The target is an HTH LytTR-type domain-containing protein from Bacteroidota. The site is a largely helical surface near its C-terminus, bordered by loops and a strand.

Target sequence: MNIARTSIKVRDRRGRAVTISAKQILFFEGWSNYSRIFLSKQNGFVSSYTLKEQQEYHPSFWRISRSHLVNPEHIVQMDLHDMHNSWVELSDETRLPVSRRRVKSIVTLSKYFNLALA

Starting antibody Fv: VH: EVQLVESGGGLVQPGGSLRLSCAASGFTISEDGMNWVRQAPGKGLEWVGEILDILGRTTTHYAESVKGRFTISRDDSKNSLYLQMNSLKTEDTAVYYCARSKNFDWDSEDNDMGMDPWGQGTTVTVSS VL: DIVMTQTPLSLSVTPGQPASISCKSSQSLNEVKAKFTRNWVLQKPGQSPQRLIYELSKRASGVPDRFSGSGSGTDFTLKISRVEAEDVGVYYCMQALGPPTFGQGTKLEIK

The predicted pose of the binder on its target:
Amino acid sequence: MNIARTSIKVRDRRGRAVTISAKQILFFEGWSNYSRIFLSKQNGFVSSYTLKEQQEYHPSFWRISRSHLVNPEHIVQMDLHDMHNSWVELSDETRLPVSRRRVKSIVTLSKYFNLALA
Amino acid sequence: EVQLVESGGGLVQPGGSLRLSCAASGFTISEDGMNWVRQAPGKGLEWVGEILDILGRTTTHYAESVKGRFTISRDDSKNSLYLQMNSLKTEDTAVYYCARSKNFDWDSEDNDMGMDPWGQGTTVTVSS
Amino acid sequence: DIVMTQTPLSLSVTPGQPASISCKSSQSLNEVKAKFTRNWVLQKPGQSPQRLIYELSKRASGVPDRFSGSGSGTDFTLKISRVEAEDVGVYYCMQALGPPTFGQGTKLEIK
Repeated sequence: MNIARTSIKVRDRRGRAVTISAKQILFFEGWSNYSRIFLSKQNGFVSSYTLKEQQEYHPSFWRISRSHLVNPEHIVQMDLHDMHNSWVELSDETRLPVSRRRVKSIVTLSKYFNLALA
Repeated sequence: EVQLVESGGGLVQPGGSLRLSCAASGFTISEDGMNWVRQAPGKGLEWVGEILDILGRTTTHYAESVKGRFTISRDDSKNSLYLQMNSLKTEDTAVYYCARSKNFDWDSEDNDMGMDPWGQGTTVTVSS
Repeated sequence: DIVMTQTPLSLSVTPGQPASISCKSSQSLNEVKAKFTRNWVLQKPGQSPQRLIYELSKRASGVPDRFSGSGSGTDFTLKISRVEAEDVGVYYCMQALGPPTFGQGTKLEIK
């Protein structure tokens, strides 16, 4: 079990090391053997860690699908009423789909978090 | 062969304190959520509170009727759940059951929110 | 808290006949939330409670297929297609969306 990380080192487009706070991360997006780190729709970094590895480093984040690991502190709204059309909305208005297999997990977690449900 | 056995019940005066125990066997208590549920004489079931791990953090929750007076804890080395009851009232008179529920686990397909199994119960009587 | 209201509170059934117990919640739930949060618990005479139905319609281990659960919105139902003597006891509906709450119980007797 990995200790939760409060900050993360990434490299910008020029290869310079940059430290960002985990609190600023809205979500990770998985792509094969790497992941993308989004601070907003327009501001992100590429990481050599897979989405599974990011989940281990950020155990408080919610794995809403095979492709997305979301910071629940940035969830402002959810709609879980339909197994085939469920989503979360983030603080920058990004909406990310919740996969059918994960809807039960997110309903379970939402029980313990005071988040608005649509 | 999963079993839960409650103990520590008894007669206590209003305003008194009592500590209930629930010994678990056949599973590791820290790997699941645990609940206390009570049943007043001739009445139905009332949830009292829970302890569980959510995403690596141990949390507790309580019914409003007991919040501030009751405390749930567990001792992993003894594989046991506890209910500390302070400032007891006559309406706390009941049989107290412990019951297992699932911890949250991303790798499990079976994160149901029900309770199974239940213990045999221990009786608390709050009377002057 | 979500209030669960059961009807009937008492039921006397001739062996072999069907039985139906209704449970109404104070909060309407969509189909997804109802599916994951609705339970039925049975307490046989002199015994502790035991899980009967979970996730609205799934039978717990060892529960015969004559028991079925269904429902949506505010209403959900436990049905027993043919009541047997071993089915006597008090049936509780339970919701687990917020703090768990139980119905008042329905006492099933044979006669």

The prefixes H: and L: mark the antibody's heavy and light chains, and residues without a prefix are the target's. Numbering is sequential along each chain. All structures here are computed, and their binding effects are predicted rather than measured.

At the start, the heavy chain lies against Thr108, Leu109 and Tyr112, with H:Trp106 reaching Trp62 and Arg63. The light chain meets the loop from His81 to Met83, along with Lys104 and Lys111. Each candidate is made from the running best and compared with it.

## Candidate 1

What does H:Asn111Phe/L:Pro100Asp do to the starting design? Predicted binding is improved, and both substitutions are carried forward.

In CDR-H3, the asparagine only grazes the target, whereas phenylalanine rests against Lys104 and Ser105 and makes a backbone hydrogen bond to Lys104. In CDR-L3, a proline with no lasting contact gives way to an aspartate that forms a salt bridge with Lys111. Added packing and charge pairing could both contribute.

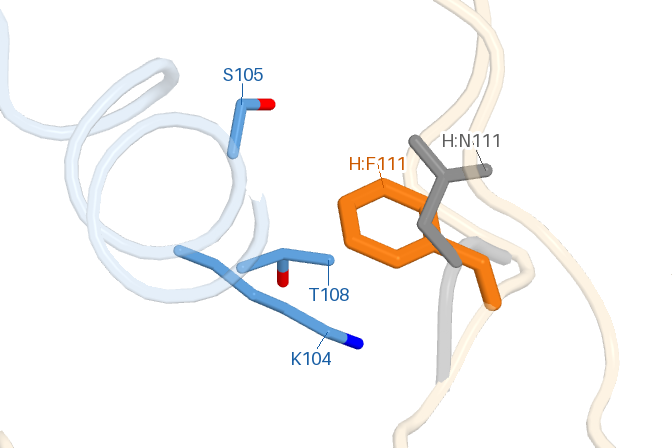
H:Asn111Phe beside Lys104, Ser105 and Thr108, with the old side chain gray, the new one orange and target residues blue. Here and below, any dashes link polar atoms that lie close in one sampled model; the text goes by what most predictions agree on, which may be fewer bonds.

## Candidate 2

What if L:Asp100Pro alone restores the proline? Predicted binding is greatly reduced.

The model finds no reliable placement for this antibody. Proline cannot pair with the positive charge of Lys111, so the salt bridge is probably an important anchor.

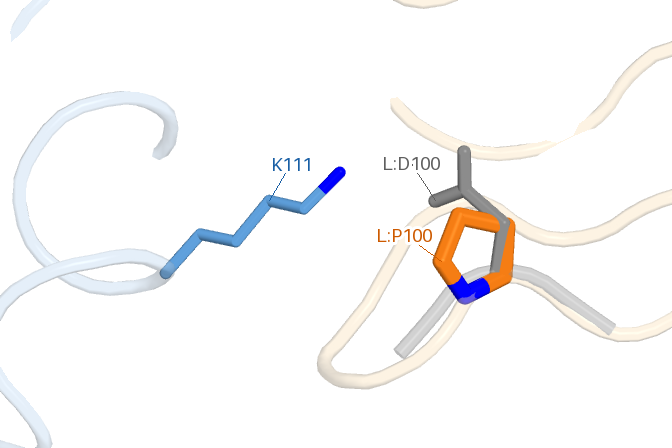
L:Asp100Pro near Lys111, overlaid on the earlier pose.

## Candidate 3

How do two larger side chains, H:Leu55Phe/L:Phe36Trp, fare? They are strongly disfavored by the calculation.

In the running best, H:Leu55 in CDR-H2 touches Ser60, Leu109 and Phe113, while L:Phe36 in CDR-L1 meets Met83, Lys104 and Val107. Extra bulk may crowd either patch, but the candidate yields no dependable structure to show which.

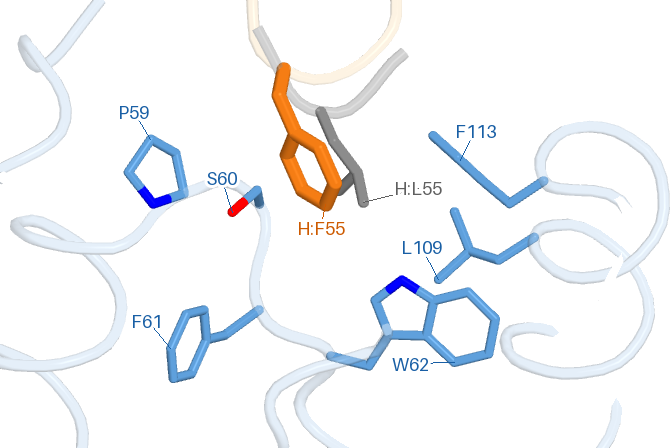
H:Leu55Phe near Ser60, Leu109 and Phe113, overlaid on the earlier pose.

## Candidate 4

What follows from H:Phe111Asn/L:Val32Ala? The pair is predicted to weaken binding.

Asparagine gives up the packing and backbone hydrogen bond at Lys104. In CDR-L1, valine covers the target loop from Leu80 to Met83, but the shorter alanine keeps only Leu80. Either loss could account for the result.

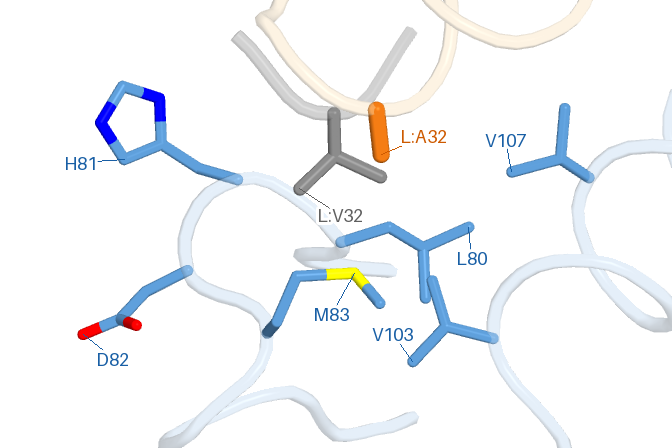
L:Val32Ala beside Leu80, His81, Asp82 and Met83.

## Candidate 5

What happens when H:Phe104Leu exchanges one hydrophobic residue for another in CDR-H3? Predicted binding is sharply reduced.

The phenylalanine lies against Leu109, and with leucine the complex cannot be modelled with confidence. Hydrophobicity alone seems insufficient here: the broad, flat ring may cover the helix better or support the antibody loop.

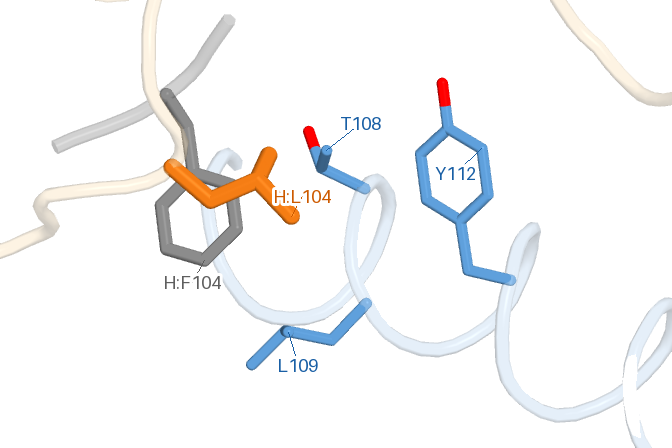
H:Phe104Leu beside Thr108, Leu109 and Tyr112.

## Candidate 6

How does the design respond to L:Arg38Ile in CDR-L1? The substitution is predicted to strengthen binding and joins the running best.

Neither residue makes steady contact with the target. Nearby, however, L:Asn30 and L:Lys33 gain hydrogen bonds to the backbone of Ala118, and L:Lys33 also packs against it. The effect is probably indirect, with a compact, uncharged side chain letting the loop settle toward the target's C-terminus.

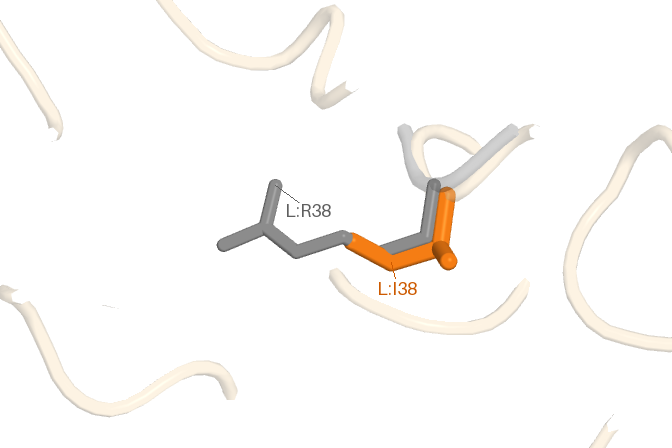
L:Arg38Ile, with no target residue close enough to draw.

## Candidate 7

Where does H:Trp106Pro/L:Val32Ala lead? Predicted binding is greatly reduced.

The CDR-H3 tryptophan spans Trp62, Arg63, Arg102 and Leu109, while proline offers only a backbone hydrogen bond to Ser105. Alanine merely brushes the patch that valine covers. The antibody also shifts, and L:Lys33 loses Ala118, plausibly because both chains have given up supporting contacts.

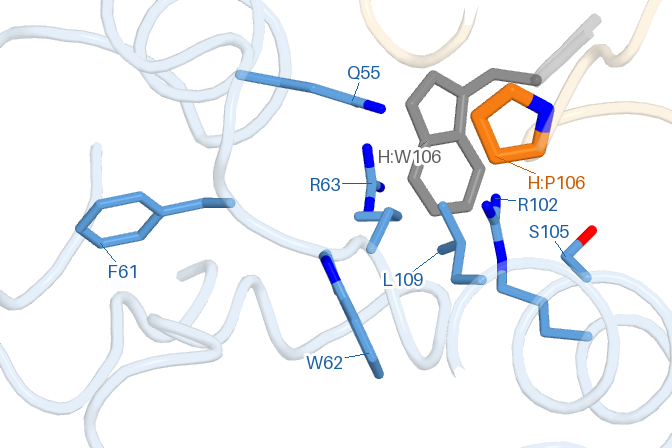
H:Trp106Pro beside Trp62, Arg63, Arg102 and Ser105.

## Candidate 8

What about H:Ile54Leu, which moves a side-chain branch in CDR-H2? Predicted binding is essentially unchanged, and the running best keeps isoleucine.

Leucine retains Leu109 and Tyr112 but loses Phe113. Some contacts elsewhere also disappear, while H:His61 and L:Pro99 pick up Leu115. These gains and losses may roughly cancel.

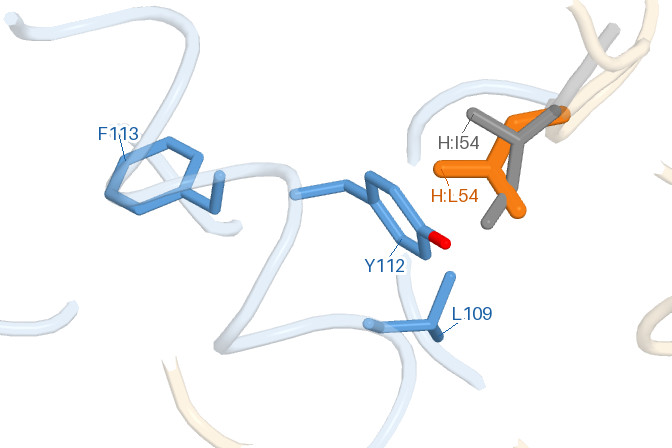
H:Ile54Leu beside Leu109, Tyr112 and Phe113.

## Candidate 9

How does the aromatic exchange H:Trp106Phe turn out? It is predicted to weaken binding greatly.

Phenylalanine still meets Trp62, Arg63 and Leu109, adds Ser105, and trades packing against Arg102 for a backbone hydrogen bond. These local changes hardly explain so large an effect. The light chain's contacts with Ala118 vanish, however, suggesting that tryptophan's larger ring helps position the whole antibody.

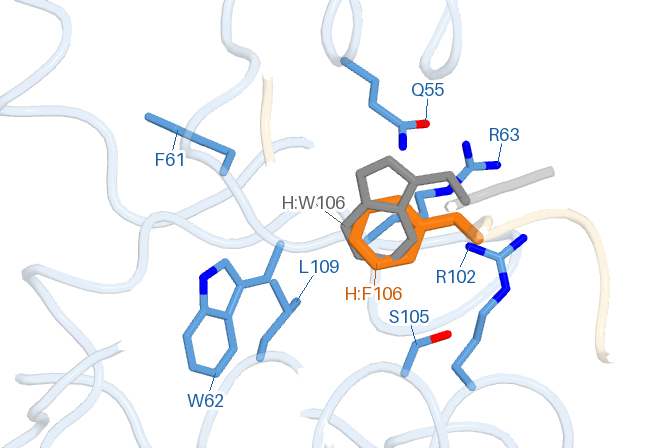
H:Trp106Phe beside Trp62, Arg63, Arg102 and Leu109.

## Candidate 10

What comes of L:Phe36Tyr/L:Asp100Pro? The pair is heavily disfavored by the calculation.

No trustworthy arrangement emerges. Tyrosine adds a hydroxyl to the ring facing Met83 and Lys104, and proline removes the charge partner of Lys111. Since that proline is very costly on its own in candidate 2, this result says little about tyrosine.

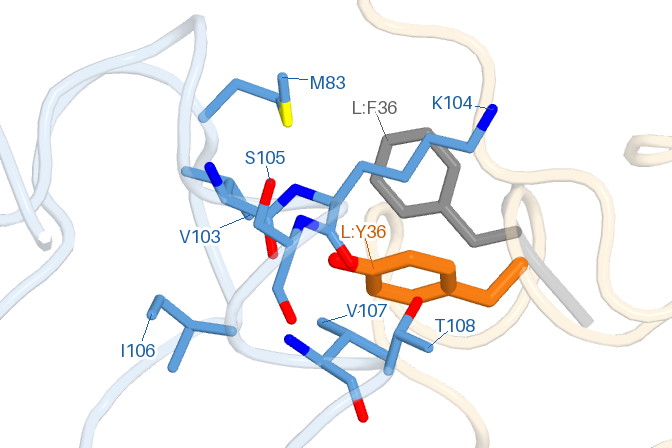
L:Phe36Tyr near Met83 and Lys104, overlaid on the earlier pose.

## Candidate 11

What if CDR-H3 receives H:Trp106Phe/H:Phe111Asp? Predicted binding is severely reduced.

The antibody's placement becomes uncertain. Losing the tryptophan may be enough, as candidate 9 suggests. Aspartate could in principle pair with Lys104, but it replaces a ring that packs against Lys104, Ser105 and Thr108, and there is no sign that it compensates.

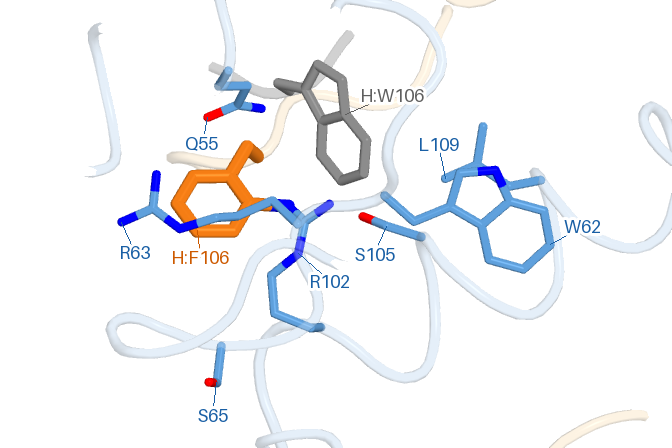
H:Trp106Phe beside Trp62, Arg63, Ser65 and Arg102.

## Candidate 12

What is the effect of H:Arg57Ser/H:Glu109Asp? These substitutions are predicted to weaken binding by a wide margin.

In the running best, H:Arg57 in CDR-H2 only skims Phe113, and H:Glu109 in CDR-H3 makes a backbone hydrogen bond to Lys104. The candidate has no well-defined binding position, and such modest contacts do not explain the size of the loss.

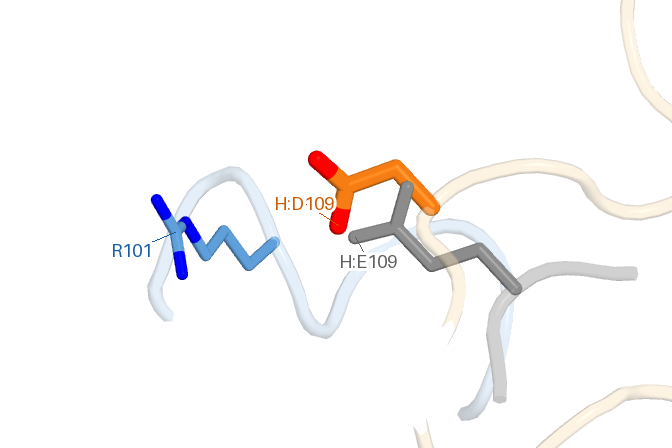
H:Glu109Asp near Arg101, overlaid on the earlier pose.

## Candidate 13

How does H:Phe111Asp/L:Val32Ala compare with the running best? It is strongly disfavored by the calculation.

One substitution removes the ring lying along the helix at Lys104, and the other shortens the side chain bridging Val103 and the Leu80 loop. Lost nonpolar packing is a likely cause, though the model is too uncertain to show new contacts.

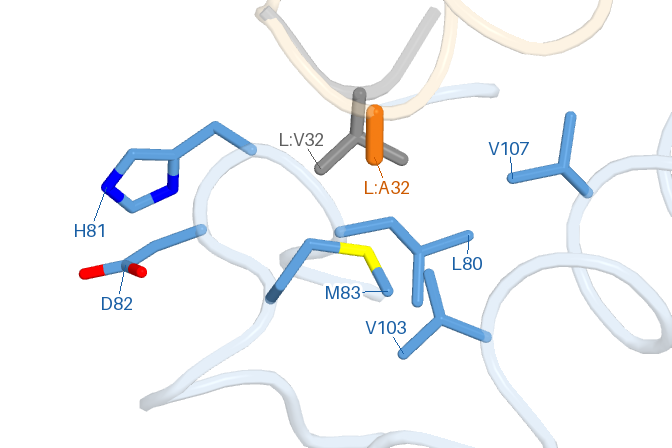
L:Val32Ala near Leu80, Met83 and Val103, overlaid on the earlier pose.

## Candidate 14

What happens with H:Phe111Met/L:Phe36Tyr? Predicted binding is greatly reduced.

Methionine keeps the contacts with Lys104 and Ser105 but loses Thr108, and tyrosine still rests against Met83 and Lys104. Farther away, L:Asn30 and L:Lys33 release Ala118. Small differences in shape may spread through the interface, although neither substitution can be singled out.

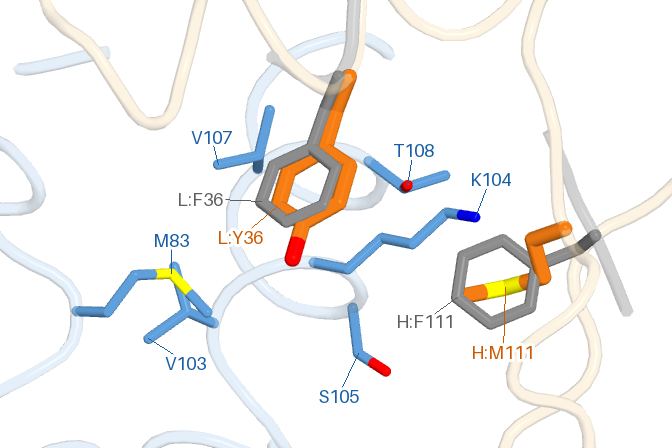
H:Phe111Met/L:Phe36Tyr beside Met83, Lys104, Ser105 and Thr108.

## Candidate 15

Which way does H:Phe104Leu/L:Phe36Trp move the design? It is predicted to weaken binding sharply.

The heavy-chain ring being replaced covers Ser105, Thr108 and Leu109, and the light-chain ring touches Met83 and Lys104. No convincing complex is modelled after the exchange. Given candidate 5, leucine could account for the loss, leaving tryptophan's effect unresolved.

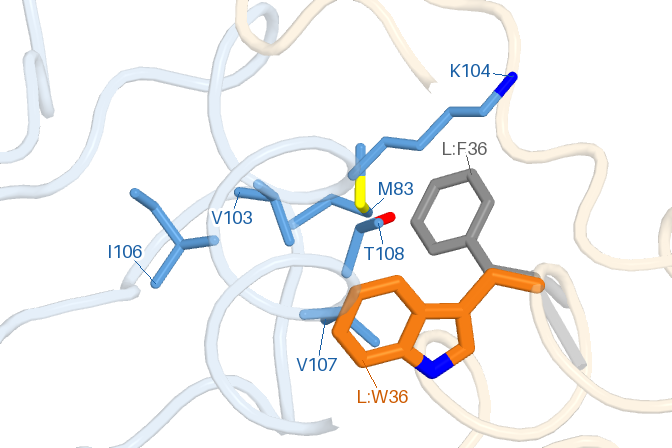
L:Phe36Trp near Met83, Lys104 and Val107, overlaid on the earlier pose.

## Candidate 16

What does L:Val32Asn, a polar replacement of similar size, do? Predicted binding is greatly reduced.

Valine nestles against Leu80, His81, Asp82, Met83 and Val103, whereas the asparagine variant cannot be placed reliably. An amide probably gives up water in this partly hydrophobic patch without gaining suitable hydrogen bonds.

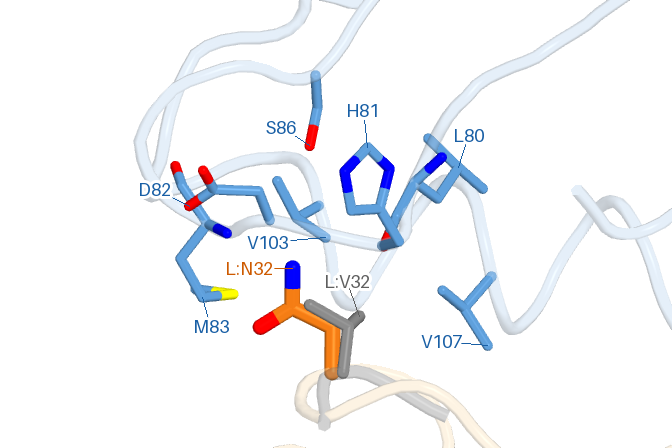
L:Val32Asn near Leu80, Met83 and Val103, overlaid on the earlier pose.

## What the predictions favor

The overall best is candidate 6, carrying H:Asn111Phe/L:Arg38Ile/L:Pro100Asp. Its predicted binding is greatly improved over the start, and its interface is modelled with moderate confidence.

Final sequence: VH: EVQLVESGGGLVQPGGSLRLSCAASGFTISEDGMNWVRQAPGKGLEWVGEILDILGRTTTHYAESVKGRFTISRDDSKNSLYLQMNSLKTEDTAVYYCARSKNFDWDSEDFDMGMDPWGQGTTVTVSS VL: DIVMTQTPLSLSVTPGQPASISCKSSQSLNEVKAKFTINWVLQKPGQSPQRLIYELSKRASGVPDRFSGSGSGTDFTLKISRVEAEDVGVYYCMQALGPDTFGQGTKLEIK

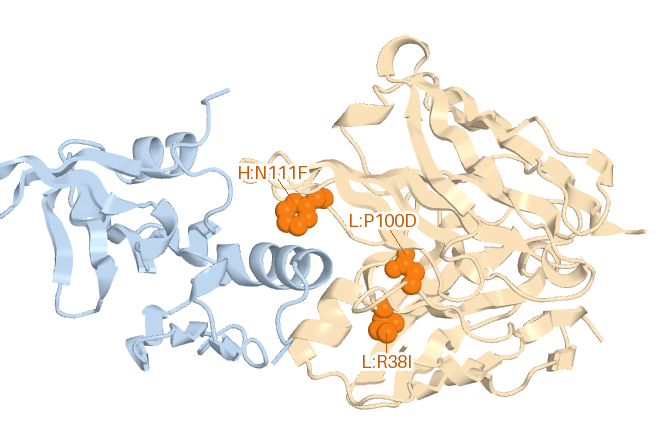
The final complex, with the target pale blue, the antibody pale orange and side chains that differ from the start as orange spheres.

The predictions favor broad hydrophobic coverage of the target's helix. The clearest preferences are H:Trp106 reaching Trp62, Arg63 and Arg102, and H:Phe104 over Leu109. Aliphatic H:Ile54 and H:Leu55 cover Leu109 and Phe113, and leucine is tolerated in place of that isoleucine. H:Phe111 and L:Phe36 flank Lys104, although neither position is tested alone.

On the light chain, the calculation prefers acidic L:Asp100 opposite Lys111, nonpolar L:Val32 against the Leu80 loop, and L:Ile38, which may help CDR-L1 reach Ala118. It argues against removing that salt bridge, making L:Val32 polar, or shrinking H:Phe104 or H:Trp106, even to another hydrophobic residue.